# Fitting a nanobody to a BppU N-terminal domain

How do you grip a surface where negatively charged aspartates lie beside greasy valines and exposed backbone? Charged and polar groups need partners to replace the water they lose, while nonpolar groups need cover. This is the problem posed by a site on a BppU N-terminal domain-containing protein from a marine sediment metagenome.

Target: MANSMQMTVNDTAPSAQATLKAGKPKAAVDIQSATIKFHMTDAAEKLKVNAVANNDQVGDGSDGTKGDVSYDWDPADTDTEGKYKAHWEVTYSDGTIQTFPTPGNNTIIFHGELA

Starting nanobody: QVQLQESGGGLVQAGGSLRLSCAASGSTFSIRNMGWYRQAPGKQREFVAISRARGTKYAGSVKGRFTISRDNAKNTVYLQMNSLEPEDTAVYYCNVITRDDKYWGQGTQVTVSA

Every structure and binding outcome here is computed, not measured. Residues are numbered sequentially along each chain, not by an antibody scheme, and belong to the binder unless assigned to the target. Each mutant is made from, and compared with, the best design so far.

## The binding loops: CDR1, CDR2 and CDR3

In which direction do asparagine 33 to histidine in CDR1 and arginine 52 to glycine in CDR2 together push predicted binding?

Result: Sharply downward. Asn33 normally hydrogen-bonds to target Asn54, while Arg52 rests against that residue and forms a salt bridge with target Asp56. The mutant has no reliable bound arrangement, and the two edits' effects cannot be separated.

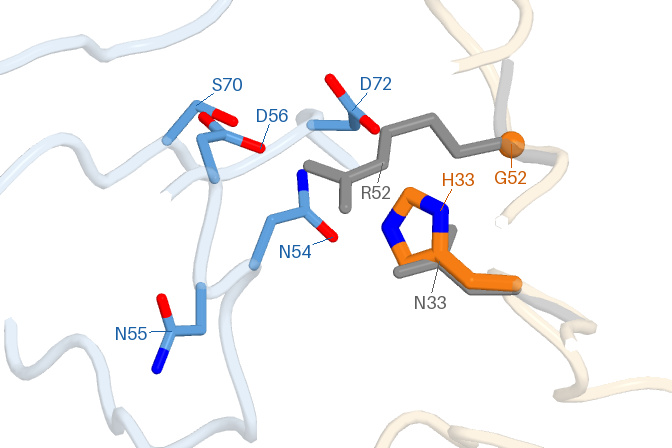
Asparagine 33 to histidine and arginine 52 to glycine, overlaid on the earlier pose near target Asn54 and Asp56, with old side chains gray, new ones orange and target residues blue. Only one of the repeated predictions is pictured each time, with dashes for its possible hydrogen bonds; some don't hold up in repeat predictions, and the text doesn't count them.

If aspartate 100 to arginine were made in CDR3, would you expect a stronger or weaker binder?

Result: Neither; the prediction is comparable, and Asp100 stays. Both side chains only graze target Asn50 and Val52, with arginine also brushing target Lys37. Such marginal contact may explain why reversing the charge matters so little.

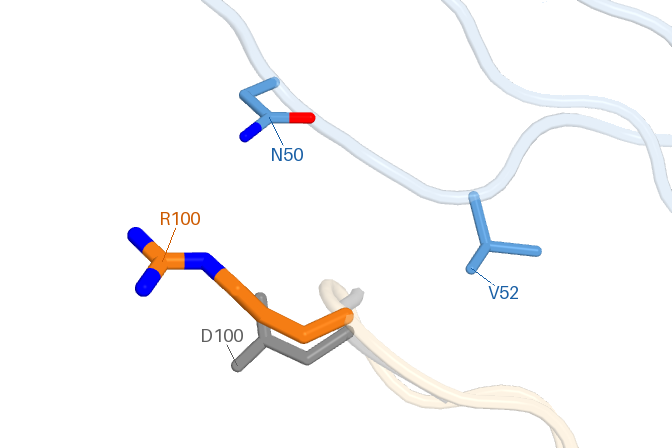
Aspartate 100 to arginine, beside target Asn50 and Val52.

In what direction, if any, would threonine 98 to isoleucine in CDR3 move modelled binding?

Result: Far downward. Thr98 scarcely reaches target Val52, yet the mutant cannot be placed with confidence. The contacts do not explain this; perhaps the threonine hydroxyl helps shape the loop.

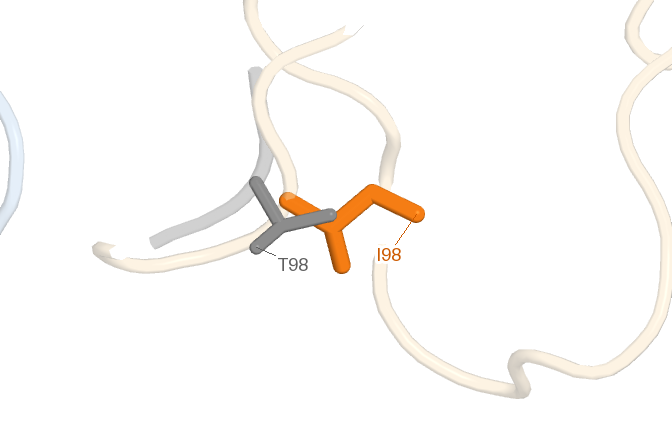
Threonine 98 to isoleucine, with no target residue near enough to draw.

How would you characterise the predicted outcome of arginine 99 to tryptophan in CDR3?

Result: Severely impaired binding. Arg99 forms salt bridges with target Asp74 and Asp77, hydrogen-bonds to target Tyr71, lies against target Ala51 and pairs backbone to backbone with target Val52. Bulky, neutral tryptophan cannot replace the charge pairing, a likely reason that no convincing complex emerges.

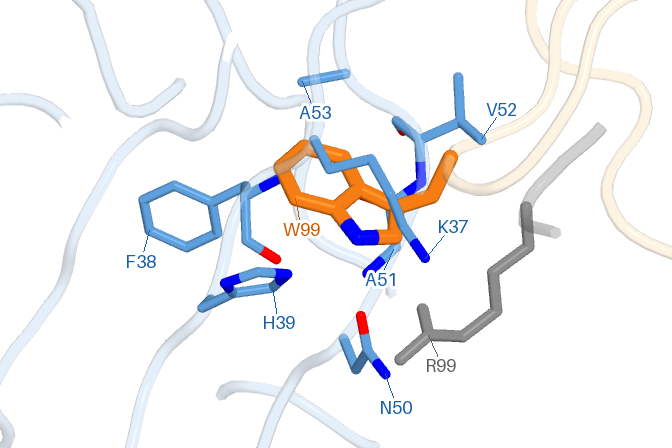
Arginine 99 to tryptophan, overlaid on the earlier pose near target Ala51 and Val52.

Does aspartate 101 to tyrosine in CDR3 help or hurt computed binding?

Result: It hurts greatly. Asp101 only skims target Val52, so direct contact does not account for the mutant's uncertain placement. An effect on loop conformation is possible.

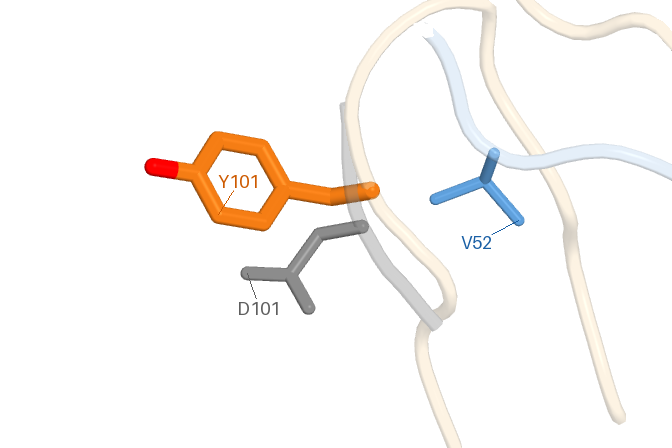
Aspartate 101 to tyrosine, beside target Val52.

## Around target Asp56

In which direction does arginine 52 to tyrosine push predicted binding?

Result: Nowhere; it stays about level, and Arg52 remains. Tyrosine gives up the packing against target Asn54 and the salt bridge to target Asp56, which it merely brushes. Meanwhile, Arg54 trades its packing against target Asp72 for salt bridges with target Asp56 and Asp72, and Lys57 settles against target Val58. These neighbours appear to compensate.

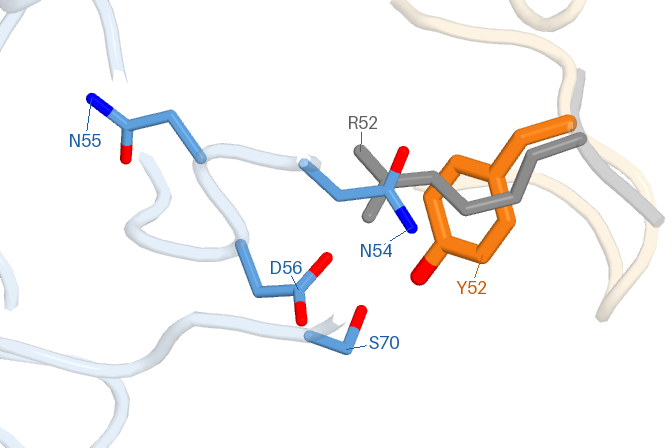
Arginine 52 to tyrosine, near target Asn54 and Asp56.

If lysine 57 to arginine in CDR2 and isoleucine 97 to alanine in CDR3 were made together, would you expect a stronger or weaker binder?

Result: Stronger in the prediction, and both edits carry forward. Arg57 keeps lysine's hydrogen bond to the backbone of target Asp56 and adds packing and a salt bridge there, plausibly because its broad guanidinium group can engage several atoms at once. Ala97 loses isoleucine's contact with target Val52, against which Lys102 now rests. This mutant alone cannot apportion the credit.

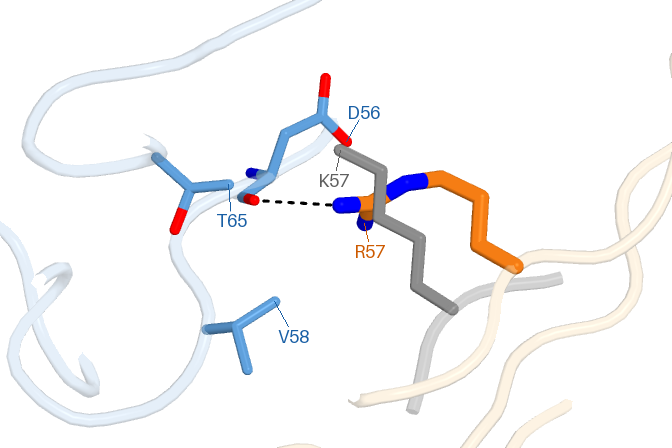
Lysine 57 to arginine, near target Asp56, Val58 and Thr65.

## Target Asp74, the Val52 strand and their surroundings

In what direction, if any, would arginine 32 to phenylalanine in CDR1 move modelled binding?

Result: Steeply downward. Arg32 hydrogen-bonds to the backbone of target Asp72 and forms a salt bridge with target Asp74. A phenyl ring can do neither, which probably explains why the mutant lacks a dependable pose.

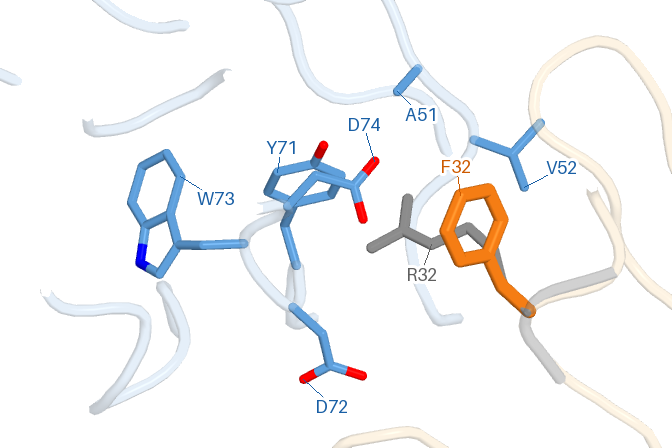
Arginine 32 to phenylalanine, overlaid on the earlier pose near target Asp72 and Asp74.

How would you characterise the predicted outcome of aspartate 100 to tryptophan?

Result: Impaired binding. Like aspartate, tryptophan makes only glancing contact with target Asn50 and Val52, so the contacts leave the decline unexplained. Since arginine is tolerated, the rigid ring is a likelier cause than the lost negative charge.

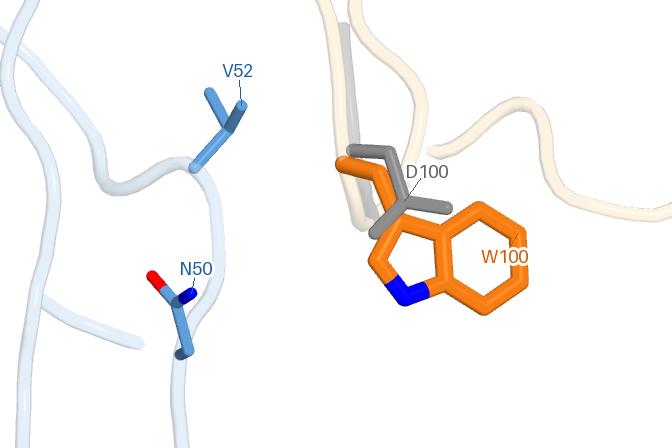
Aspartate 100 to tryptophan, beside target Asn50 and Val52.

Does arginine 52 to glycine, combined with lysine 102 to arginine in CDR3, help or hurt computed binding?

Result: It hurts badly. Glycine removes the side chain that meets target Asn54 and Asp56, arginine alters the one covering target Val52, and the mutant has no clear placement. Both mutants containing Gly52 fare very poorly, hinting that glycine loosens CDR2, but neither isolates it.

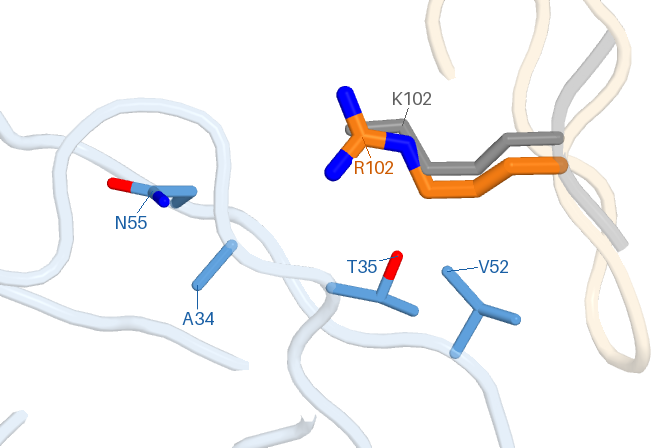
Lysine 102 to arginine, near target Thr35 and Val52.

In which direction do arginine 32 to glycine and aspartate 100 to serine together push predicted binding?

Result: Far downward. No trustworthy complex emerges. Asp100 hardly meets the target, whereas Arg32 engages target Asp72 and Asp74, so the glycine is the likelier cause, though serine may contribute.

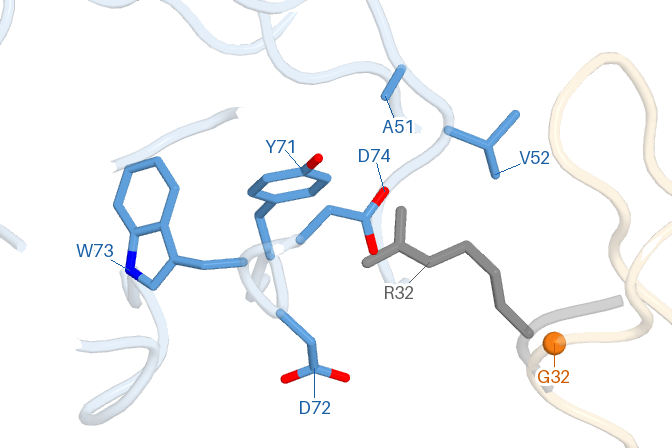
Arginine 32 to glycine, overlaid on the earlier pose near target Tyr71, Asp72 and Asp74.

If arginine 32 to serine were made alone, would you expect a stronger or weaker binder?

Result: Much weaker, by prediction. The mutant again has no settled pose. Serine is polar but short and neutral, suggesting that engaging target Asp72 and Asp74 takes reach and positive charge.

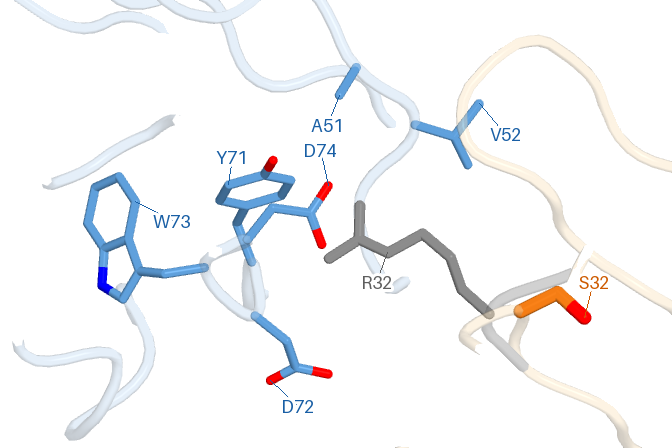
Arginine 32 to serine, overlaid on the earlier pose near target Asp72 and Asp74.

## CDR2 and the adjoining loops

In what direction, if any, would arginine 57 to lysine with threonine 98 to leucine move modelled binding?

Result: Sharply downward. The edits replace Arg57, which grips target Asp56, and Thr98, which grazes target Val52, leaving the placement uncertain. The starting design docks with Lys57, while isoleucine at 98 is damaging alone, so suspicion falls mainly on leucine.

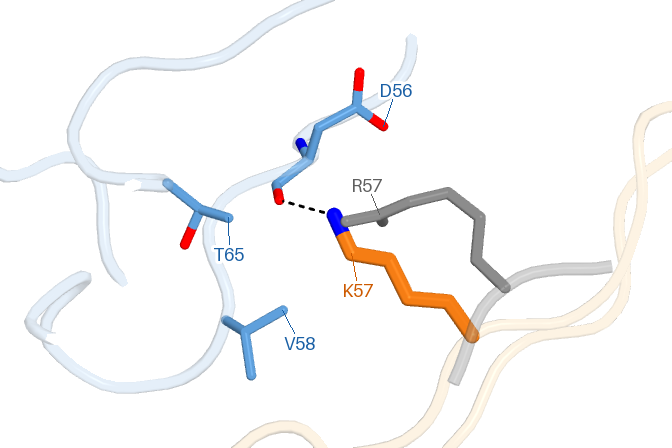
Arginine 57 to lysine, near target Asp56 and Val58.

How would you characterise the predicted outcome of arginine 32 to histidine with arginine 57 to asparagine?

Result: Greatly impaired binding. Shorter, largely neutral side chains replace the partners of target Asp74 and Asp56, and no reliable pose remains. Losing both salt bridges is a plausible cause, though each edit's share is unknown.

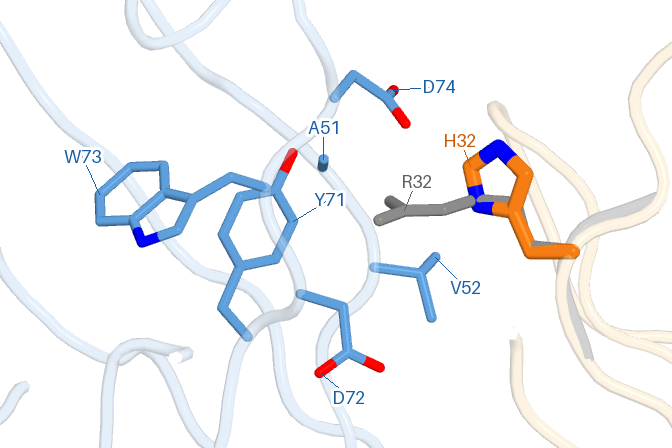
Arginine 32 to histidine, overlaid on the earlier pose near target Asp72 and Asp74.

Does arginine 54 to threonine in CDR2 help or hurt computed binding?

Result: It helps, and the edit is kept. Going into this edit, Arg54 hydrogen-bonds to the backbone of target Thr12 and leans on target Asp72. Threonine retains only the latter contact, so no new interaction explains the gain. Perhaps a compact side chain costs less to hold still than a long, flexible one.

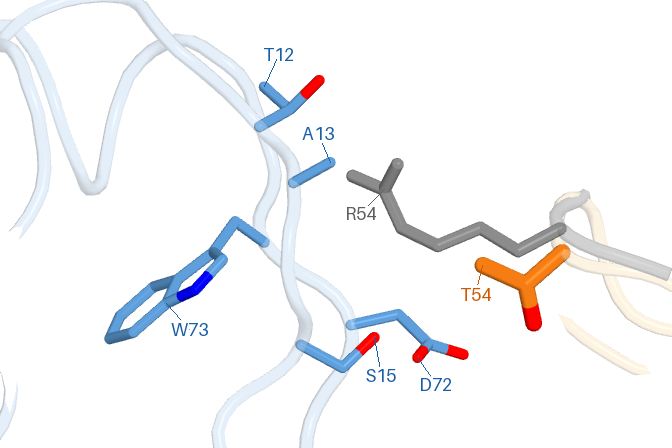
Arginine 54 to threonine, near target Thr12, Ser15 and Asp72.

In which direction does arginine 57 to lysine, on its own, push predicted binding?

Result: Downward. The hydrogen bond, packing and salt bridge with target Asp56 dwindle to a faint touch. Both residues are positive, so this isolated edit suggests that arginine's shape and hydrogen-bonding capacity matter beyond its charge. Arg57 stays.

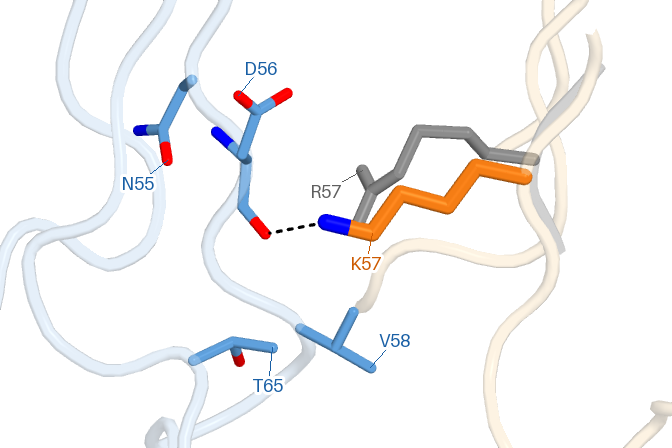
Arginine 57 to lysine, near target Asn55, Asp56 and Val58.

## Around target Asn54 and Val52

If asparagine 33 to tyrosine and arginine 52 to leucine were made together, would you expect a stronger or weaker binder?

Result: Far weaker in the model. Tyr33 loses the hydrogen bond to target Asn54 and only skims that stretch. Leu52 still lies against target Asn54 but cannot pair with target Asp56. Elsewhere, Arg32 gains packing and a backbone hydrogen bond at target Val52, Lys102 leaves that valine to hydrogen-bond with target Thr35, and Thr54 loses its packing against target Asp72. The interface seems to shift to a poorer fit, for which neither edit can be singled out.

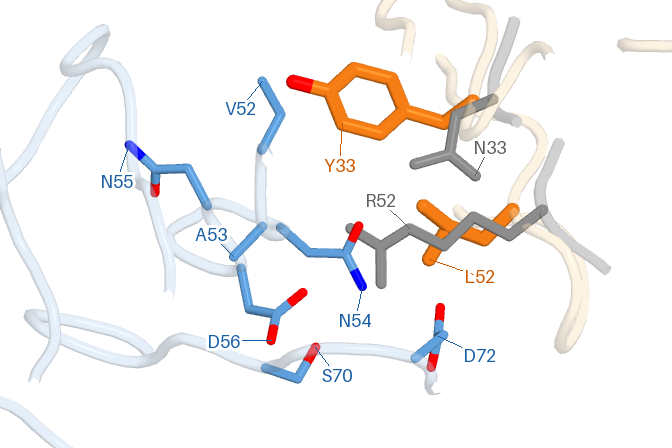
Asparagine 33 to tyrosine and arginine 52 to leucine, near target Val52, Asn54 and Asp56.

In what direction, if any, would lysine 102 to isoleucine move modelled binding?

Result: Upward, and the edit carries forward. Both side chains rest against target Val52. Branched, nonpolar isoleucine probably suits the valine better, covering it without drawing a charge away from water.

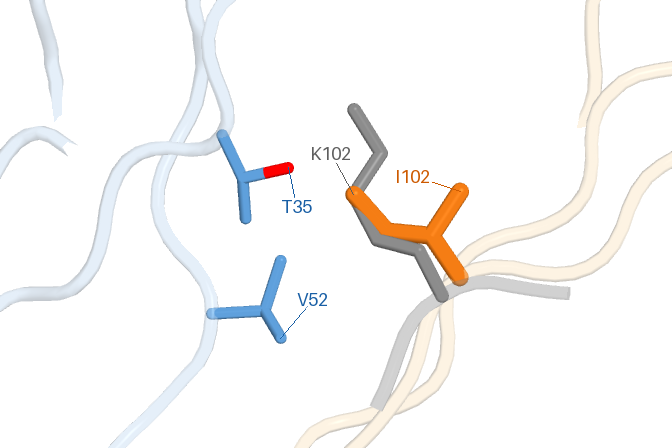
Lysine 102 to isoleucine, beside target Thr35 and Val52.

## The whole interface

The best design overall combines arginine 54 to threonine, lysine 57 to arginine, isoleucine 97 to alanine and lysine 102 to isoleucine. It is predicted to be far better than the start, although confidence in its interface is moderate.

Final nanobody: QVQLQESGGGLVQAGGSLRLSCAASGSTFSIRNMGWYRQAPGKQREFVAISRATGTRYAGSVKGRFTISRDNAKNTVYLQMNSLEPEDTAVYYCNVATRDDIYWGQGTQVTVSA

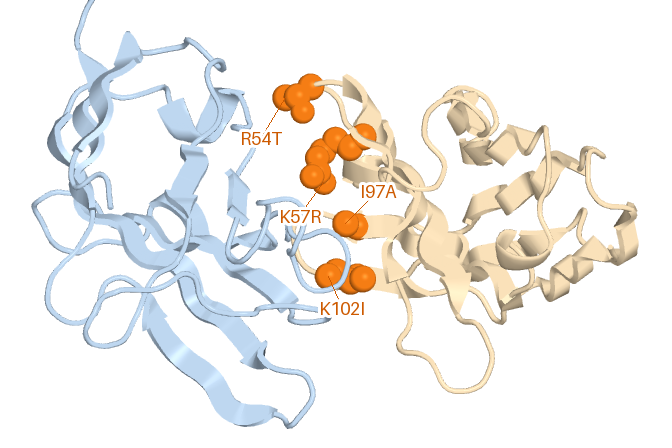
The final complex, with the target pale blue, the binder pale orange and side chains that differ from the start as orange spheres.

The predictions favor arginines placed to meet the target's aspartates: Arg32 at target Asp74, Arg99 at target Asp74 and Asp77, and Arg57 at target Asp56. Positive charge is not rewarded everywhere, since compact threonine is preferred at 54 and nonpolar isoleucine at 102. Position 52 accepts arginine or, with Arg54 present, tyrosine. Asn33 keeps its hydrogen bond to target Asn54, and the framework adds untested contacts, Phe47 against target Val58 and Gln44 hydrogen-bonded to target Gln32.

The predictions disfavor replacing the arginines at 32, 57 and 99, even with lysine at 57. Glycine at 52 and the pairing of Tyr33 with Leu52 are also suspect, though seen only in double edits. In CDR3, the models argue against larger nonpolar residues at 98, tryptophan at 100 and tyrosine at 101, even though these positions make little direct contact with the target.